Notebook: a three-helix minibinder against a bacterial toxin

The target was a bacterial toxin, shown here as a chain that may be only one domain of the full protein. The binder was a 77-residue minibinder of three helices. Every structure and outcome below is computed, not measured: each effect is a structure prediction model's judgement of the interface, and no experiment has confirmed any of it.

Target sequence: MRFNWNNEKNEKLKKTRGISFEDIVIAAENGNILDILENKSKEYKNQVILAVKFKNYIYAVPTVITENEFFLKTIFPSRKLTAKYLN

Starting design: QSLEEELESLNEDVRYMRNDLRDDLRDYVRKNGASLEEAEAFVARHGEDNPYGPELAWLAKVSKDAEELEARLRLAQ

Here is the predicted structure of the unmutated complex.
């Protein structure tokens, strides 16, 4: 399974939010994608949410899945997912 | 990428974060017997001291970035 993303988005995340899609790849390699959740929104029918542990918190990563690729859309912190998966 | 695509990406981020935050508030409020409207009012009254302060700060920053980009697009048109 391959990870991909928009490079300009990744640079913006790095500069403005202190986290990058490379951090998600490292988390995956370390077994820190804790769940893959259905996106319930009608606007995002073909997307899932990765629940990713990073720096003792859970980040939500909306992702488009194709046969061979996870296309990572963005990264944001989630108190809900942190409570669910890290207590 | 074009500025329009970047703006769409930021607006999409805002929608994801708002949806996530609303689910948290609904679940929290349901356990305490309050309505969703009451929970939203609670968060608004408590600002930085509420349990969702860090997530609200993140949402505010992304919303500001989207507003700034939208203004740039209007000047370019």

In the starting model, helix 1 of the binder lay along a target surface rich in lysine and arginine. Binder Glu6 formed a salt bridge with target Lys12, Glu12 with Lys73, Asp13 with Lys9 and Arg17, and Asp20 with Lys80. Among these acids, binder Tyr16 sat against target Tyr44, Pro62, Thr74 and Phe76, with a hydrogen bond to Gln47, and Met17 also touched Phe76. Helix 3 supplied a second patch: Tyr52 lay on target Arg79, Glu55 bonded to Tyr57 and to the backbone of Arg79, and Trp58 covered Arg17, Tyr59, Phe76 and Pro77. Helix 2 made no listed contact. This design was the first incumbent, and each variant was built on the incumbent of its moment.

1. Q1A + Y52R + V62L + D65N. Binder Gln1, in the loop before helix 1, touched target Glu8 and bonded to it through its own backbone. In helix 3, Tyr52 lay on target Arg79, Val62 grazed Arg17, and Asp65 had no steady partner. The variant was predicted to bind far worse, and the incumbent stayed. The model no longer settled on a placement, so there were no new contacts to read. One likely contributor was Arg52, which would have brought a positive charge towards target Arg79.

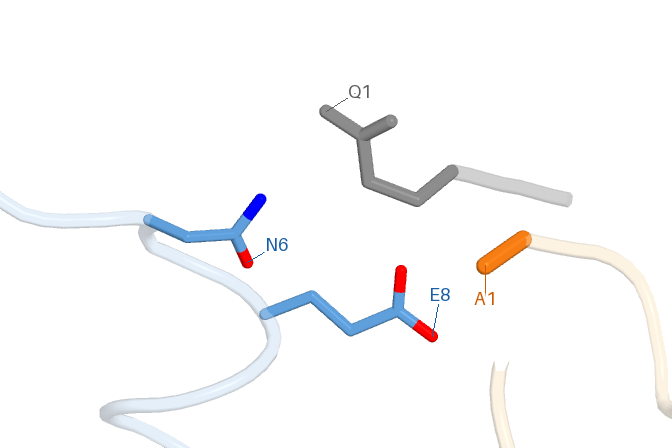
Close-up of Q1A, with the old side chain in gray, the new one in orange, and target Asn6 and Glu8 in blue. Dashes in these pictures mark polar contacts in a single prediction; the text goes by what most predictions agree on, which may be fewer bonds.

2. A44E + H46E + N50K. Binder residues 44 and 46 sit in helix 2 and residue 50 at the start of helix 3; none of the three had a steady target contact. The variant ranked better than the incumbent and replaced it, so all three substitutions were carried forward. The new side chains had no steady target contact either, and the contacts therefore do not explain the gain.

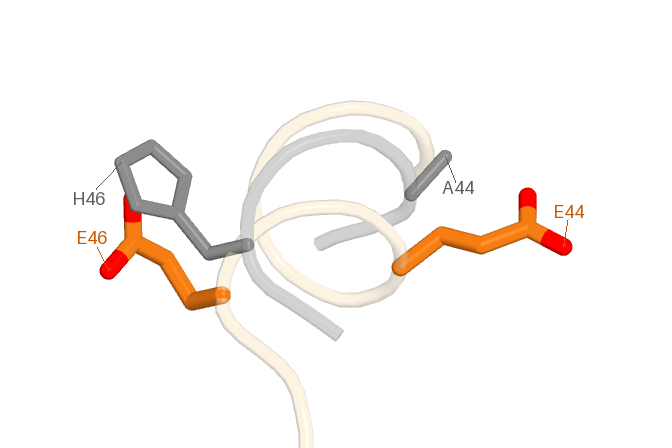
Close-up of A44E and H46E, where no target residue lies close enough to be drawn.

3. D24E + P51G + W58Y. Binder Asp24, late in helix 1, touched target Lys80 and bonded to its backbone. Pro51 rested on Arg79, and Trp58 covered Arg17, Ile19, Tyr59, Phe76 and Pro77. The variant was predicted to bind worse, and the incumbent was kept. Glu24 now paired with target Arg79, and Gly51 bonded to the same arginine through its backbone, but Tyr58 reached only Arg17 and Pro77. The smaller ring probably covered less of the target, though the three substitutions were not separated.

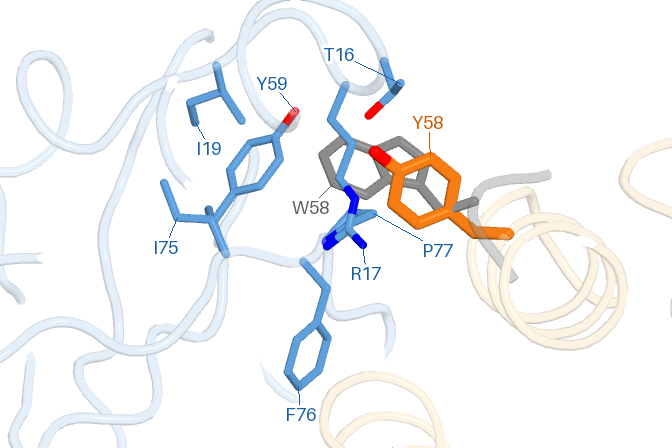
Close-up of W58Y, with target Thr16, Arg17, Ile19, Tyr59, Ile75, Phe76 and Pro77.

4. D20M + V62Y. Binder Asp20, in helix 1, formed a salt bridge with target Lys80, a hydrogen bond with Ser78 and a contact with Phe76; Val62 only grazed Arg17. This variant ranked far worse, leaving the incumbent in place. No reliable placement was found. Methionine carries no charge to pair with Lys80, which may be part of the reason, but V62Y came along with it.

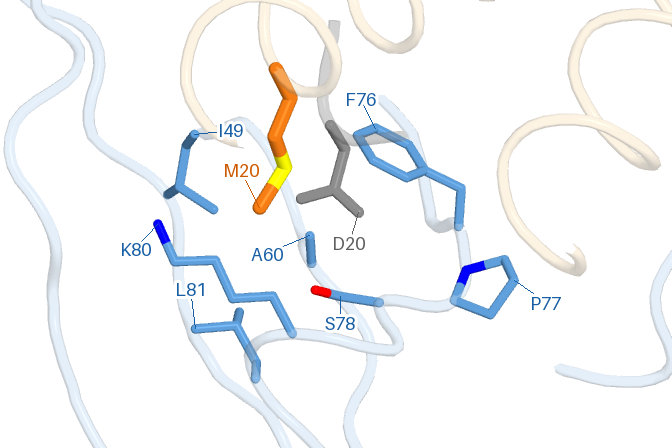
Close-up of D20M, with target Ile49, Ala60, Phe76, Pro77, Ser78, Lys80 and Leu81.

5. M17W + P54F + V62Y + D65Q. Binder Met17 touched target Phe76 from helix 1. In helix 3, Pro54 touched Tyr57, Val62 grazed Arg17 and Asp65 grazed Thr16. The variant was predicted to bind far worse and was dropped. The binder had moved to a different pose, in which Trp17 met target Ile49, Pro62 and Phe76, Phe54 met Gln47, Val48, Pro62 and Lys73, and Tyr62 met Ile49, while Gln65 had no steady partner. The added bulk may have favored this other placement; more aromatic contact did not bring a better prediction.

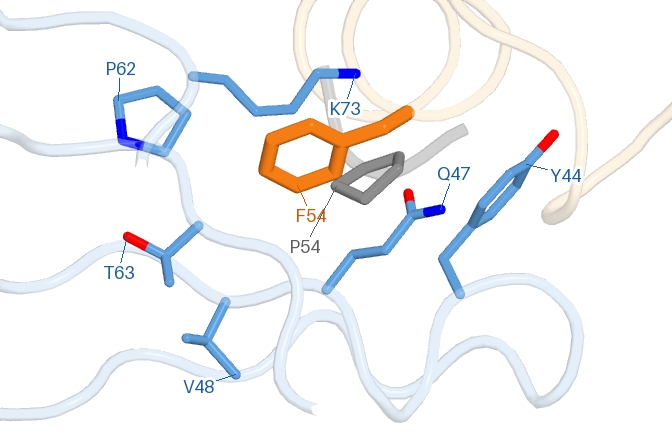
Close-up of P54F, with target Tyr44, Gln47, Val48, Pro62, Thr63 and Lys73.

6. S9Y + M17F. Both positions lie in helix 1: binder Ser9 had a hydrogen bond to target Lys9, and Met17 rested on Phe76. The variant ranked far worse, and the incumbent remained. The pose changed again. Tyr9 now touched target Arg79, Lys80 and Ala83, far from its former partner, while Phe17 still met Phe76. Tyrosine's much larger side chain may not have fitted where serine had been, but the pair cannot be separated.

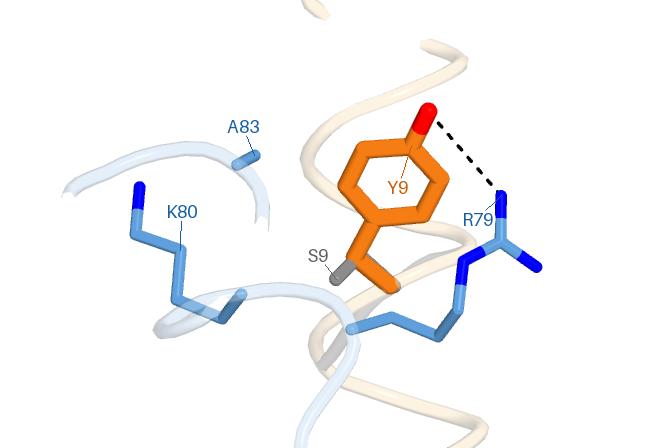
Close-up of S9Y, with target Arg79, Lys80 and Ala83.

7. S35T + Y52E + E55M + V62L. Binder Ser35, in a loop, had no steady contact. Tyr52 lay on target Arg79, Glu55 bonded to Tyr57 and the backbone of Arg79 while also touching Pro77 and Ser78, and Val62 grazed Arg17. The variant was predicted to bind better and became the incumbent, with all four substitutions carried forward. After a shift in pose, Glu52 bonded to target Tyr57 and touched Pro77 and Arg79, and Met55 turned to Phe76; Thr35 and Leu62 added nothing visible. Nonpolar methionine plausibly suited Phe76, though no single substitution can be credited.

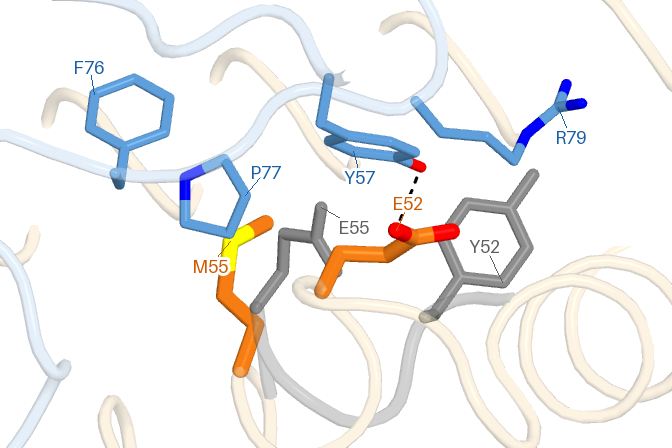
Close-up of E55M and Y52E, with target Tyr57, Phe76, Pro77 and Arg79.

8. Y16D + D24E + W58Y. Binder Tyr16 now bonded to target Asn39 and Gln47 and lay against Tyr44, Ile49, Pro62 and Phe76. Asp24 formed a salt bridge with Arg79, and Trp58 touched Arg17 and Pro77. The variant ranked far worse, and the incumbent stood. No dependable placement emerged. A small charged aspartate probably could not replace tyrosine's broad contact with this largely nonpolar patch.

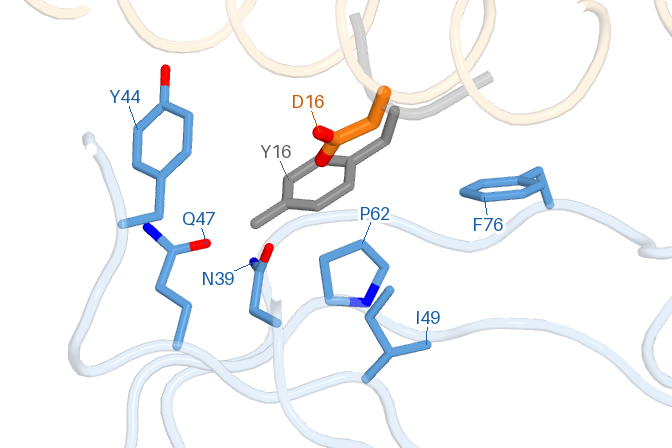
Close-up of Y16D, with target Asn39, Tyr44, Gln47, Ile49, Pro62 and Phe76.

9. D24E + W58Y. This was the previous variant without Y16D, so binder Asp24 again started from its salt bridge with target Arg79 and Trp58 from Arg17 and Pro77. It was still predicted to bind far worse, and nothing was carried forward. This time the model did place the binder, which points to Y16D as what cost the previous variant its pose. Glu24 kept the salt bridge, whereas Tyr58 retained only a hydrogen bond to Arg17, and Met55 lost Phe76. Reduced nonpolar contact is a reasonable suspect.

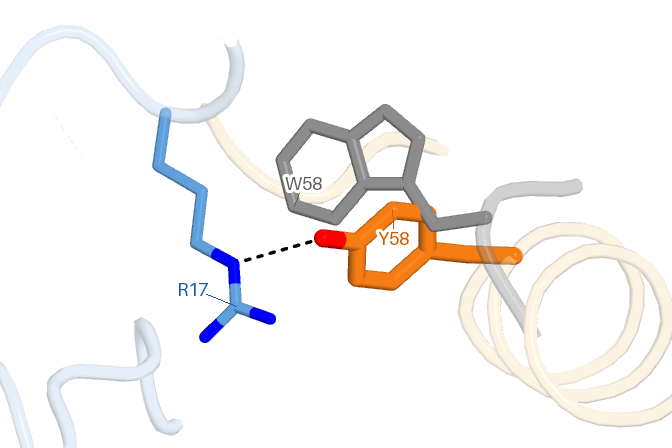
Close-up of W58Y, with target Arg17.

10. F42Y + E46Q + E52Y + W58E. In helix 2, binder Phe42 and Glu46 each grazed target Arg79. In helix 3, Glu52 bonded to Tyr57 and touched Pro77 and Arg79, and Trp58 met Arg17 and Pro77. The variant ranked far worse, so the incumbent was unchanged. Glu58 formed a salt bridge with target Arg17 but lost Pro77, Tyr52 lay on Arg79, and Tyr42 and Gln46 had no steady partner. The new charge pair evidently did not make up for everything else that changed, including the loss of tryptophan's nonpolar surface.

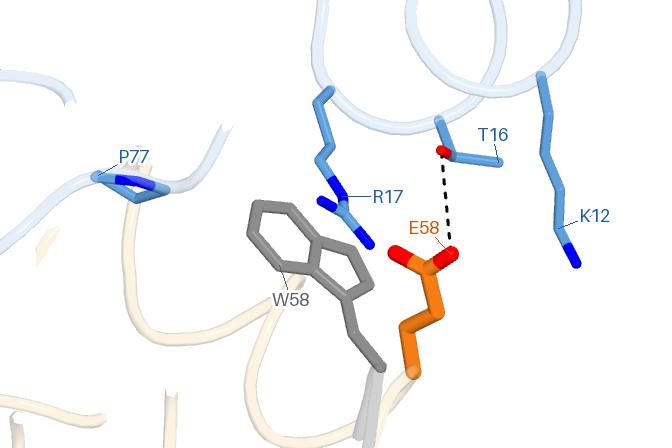
Close-up of W58E, with target Lys12, Thr16, Arg17 and Pro77.

11. A41E + F42W + L75E. Binder Ala41, in helix 2, and Leu75, near the end of helix 3, had no steady contact, while Phe42 grazed target Arg79. The variant was predicted to bind worse, and the incumbent was retained. Trp42 gained a fuller contact with Arg79, but binder Met55 lost Phe76, and neither new glutamate found a partner. That lost nonpolar contact may have mattered, but the contacts do not show which substitution caused it.

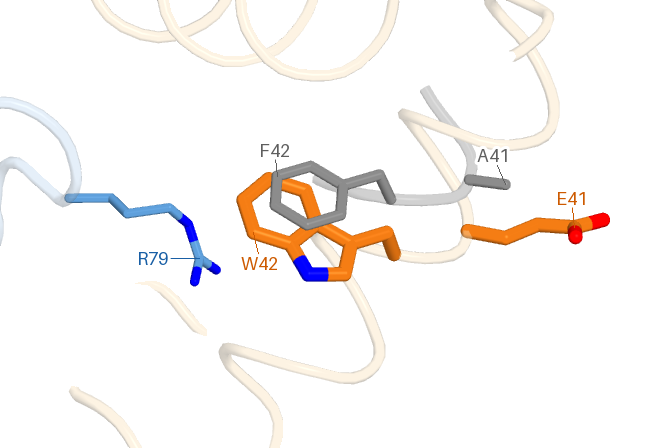
Close-up of F42W and A41E, with target Arg79.

12. E52Y + P54E. Binder Glu52 bonded to target Tyr57 and touched Pro77 and Arg79; Pro54 had no steady contact. The variant ranked far better and became the incumbent, carrying both substitutions forward. Tyr52, the starting residue restored, lay on Arg79, and Glu54 touched nothing. Elsewhere, binder Asp20 regained its salt bridge with Lys80, Asp24 touched Lys80 and Glu46 met Arg79, while Tyr16 gave up its bond to Asn39, Glu12 its contact with Tyr44, and Arg15 its salt bridge with Glu43. Closer pairing of opposite charges probably helped, but the two substitutions were not isolated.

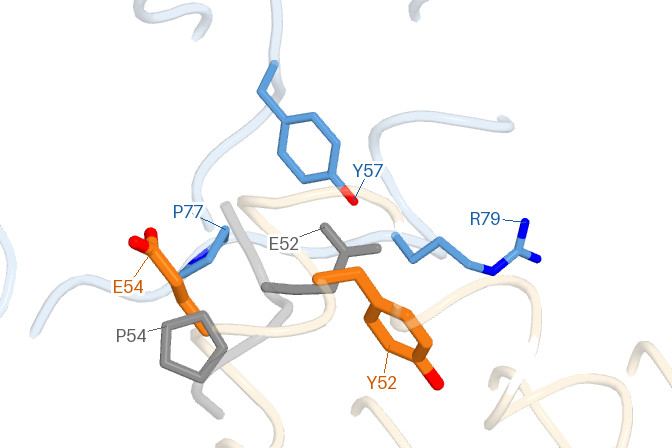
Close-up of E52Y and P54E, with target Tyr57, Pro77 and Arg79.

13. E6N + D13N + E46R. Binder Glu6 held target Lys12 by a salt bridge, Asp13 held Lys9 and Arg17 and also bonded to Thr74, and Glu46 held Arg79. The variant was predicted to bind far worse, and the incumbent stayed. The placement was lost. All three substitutions removed a negative charge facing a basic residue, and Arg46 added a positive one, so poorer charge matching is the likely reason.

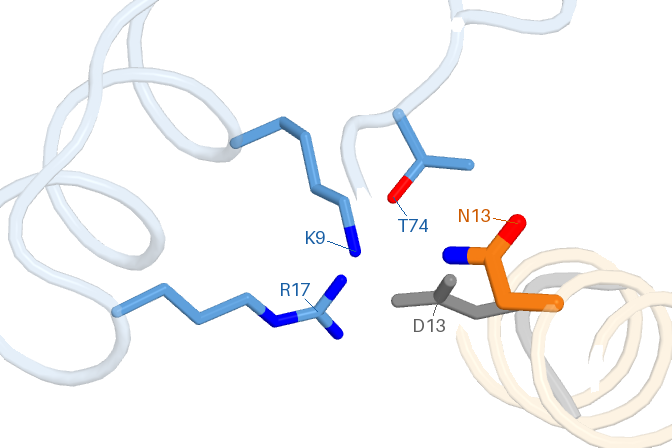
Close-up of D13N, with target Lys9, Arg17 and Thr74.

14. D20Y + D24R + F42A. Binder Asp20 had its salt bridge with target Lys80, its bond to Ser78 and its contact with Phe76; Asp24 had a salt bridge with Arg79 and touched Lys80; Phe42 rested on Arg79. The variant ranked far worse and was set aside, with no trustworthy pose. Two acids facing basic residues were gone, one of them replaced by a positive charge, which probably worked against binding in the model.

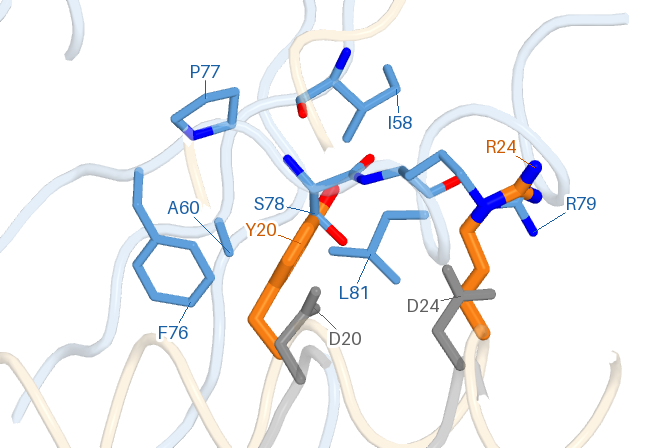
Close-up of D20Y and D24R, with target Ile58, Ala60, Phe76, Pro77, Ser78, Arg79 and Leu81.

15. D20G + L62K. Binder Asp20 had the same contacts with target Phe76, Ser78 and Lys80, and Leu62 only grazed Arg17. The variant was predicted to bind far worse, and the incumbent held. Again no clear placement was found. Glycine has no side chain to reach Lys80, and Lys62 put a positive charge near Arg17; either could have contributed.

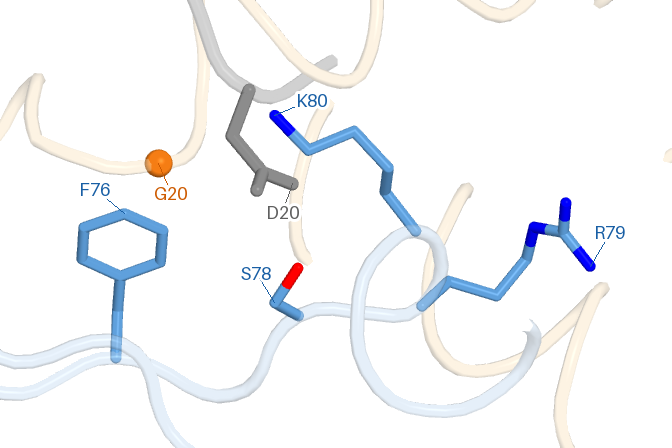
Close-up of D20G, with target Phe76, Ser78, Arg79 and Lys80.

16. Y16D + W58Y. Binder Tyr16 bonded to target Gln47 and lay on Pro62 and Phe76, and Trp58 touched Arg17 and Pro77. The variant ranked far worse, and the incumbent was kept. The model could not place it with any confidence. As before, a charged aspartate was probably a poor match for Pro62 and Phe76, with the smaller ring at 58 a possible further cost.

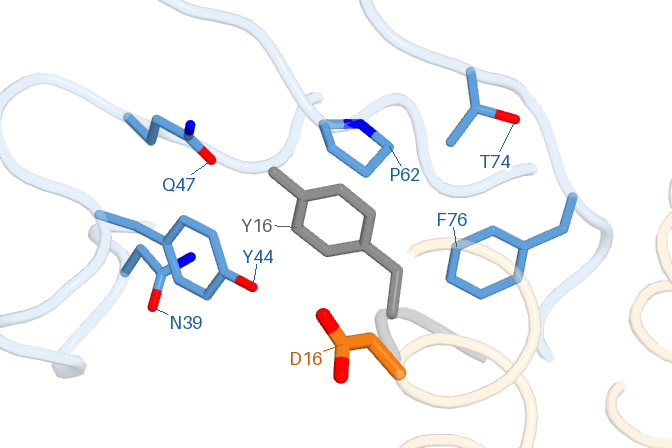
Close-up of Y16D, with target Asn39, Tyr44, Gln47, Pro62, Thr74 and Phe76.

17. Y16L + M55F. Binder Tyr16 started from the same contacts, and Met55 touched target Phe76 and Pro77. The variant ranked level with the incumbent, which was therefore retained. Leu16 met target Tyr44 and Pro62 but lost Gln47 and Phe76; Phe55 kept both of Met55's contacts, and binder Arg15 recovered its salt bridge with Glu43. Both new side chains were nonpolar, which probably let them suit the same surface.

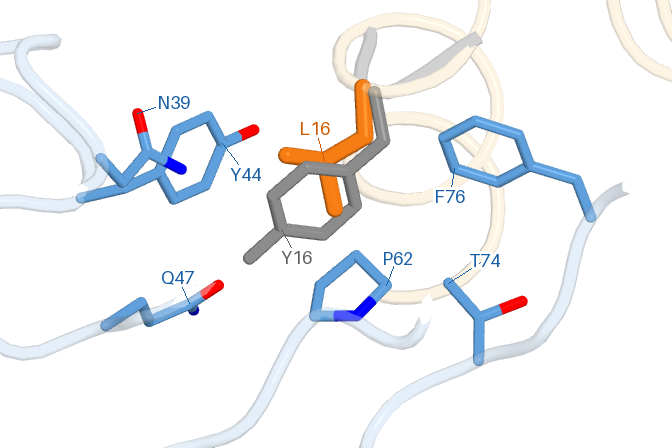
Close-up of Y16L, with target Asn39, Tyr44, Gln47, Pro62, Thr74 and Phe76.

18. E12P + D49L + L62F. Binder Glu12, within helix 1, formed a salt bridge with target Lys73; Asp49, in a loop, grazed Tyr57; Leu62 grazed Arg17. The variant was predicted to bind far worse, and the incumbent stayed. No firm pose was found. Proline tends to disrupt a helix and cannot replace glutamate's charge, so E12P is a likely contributor, though not an isolated one.

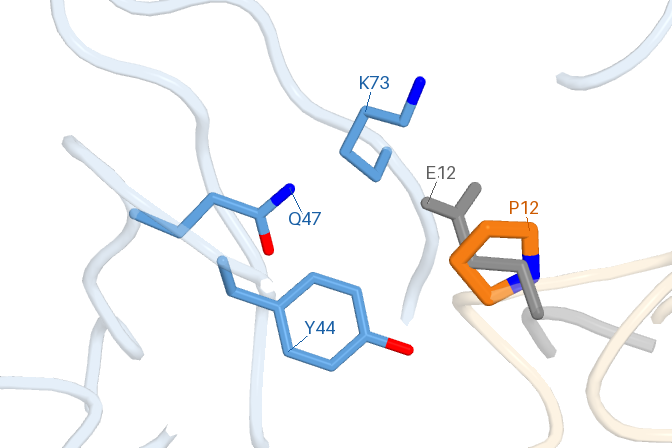
Close-up of E12P, with target Tyr44, Gln47 and Lys73.

The best design overall was therefore the incumbent set by variant 12. It differed from the start by S35T, A44E, H46E, N50K, P54E, E55M and V62L, and was predicted to bind far better than the start.

Final design: QSLEEELESLNEDVRYMRNDLRDDLRDYVRKNGATLEEAEAFVEREGEDKPYGEMLAWLAKLSKDAEELEARLRLAQ

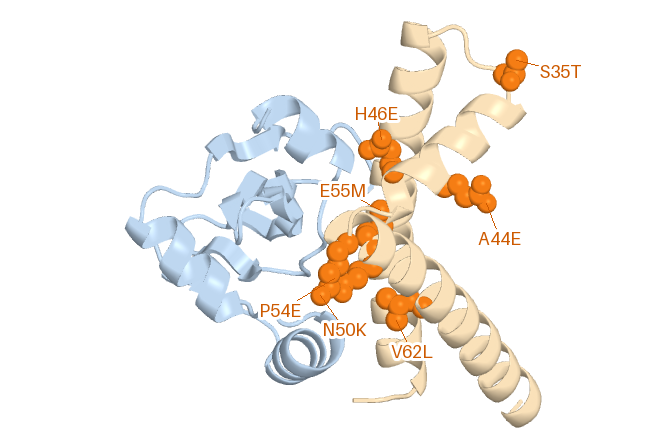
The whole final complex, with the target in pale blue, the binder in pale orange, and the side chains that differ from the start as orange spheres.

What the predictions favor for this target is a binder that sets acids against its basic surface and nonpolar side chains against the patch between them. In helix 1, Glu6, Glu12, Asp13, Asp20 and Asp24 faced target Lys12, Lys73, Lys9 with Arg17, Lys80, and Arg79 respectively. Every variant that removed one of these charges ranked far worse, though always with other substitutions present. Asp20 has the broadest support, since methionine, tyrosine and glycine all failed to hold a pose there. At 24, glutamate kept the charge but still appeared only in variants that ranked worse, so aspartate remains the safer choice. At 46, glutamate arrived with a gain and came to pair with target Arg79, while glutamine and arginine appeared only in losing sets.

Position 16 calls for a side chain that can cover target Pro62: tyrosine served, leucine was tolerated alongside M55F, and aspartate was not. Position 55 accepted methionine or phenylalanine against Phe76 and Pro77. Position 58 favors tryptophan, as tyrosine and glutamate never matched it, and Met17 is best left alone, since both larger aromatics came with a changed pose. At 52, tyrosine and glutamate each appeared in improved designs, whereas arginine, facing target Arg79, did not.

The things to avoid are positive charges aimed at the target's lysines and arginines, proline within helix 1, and bulk that may push the binder into another pose. Some gains, notably those of A44E + H46E + N50K, came without contacts to explain them, and should be reused with that doubt in mind.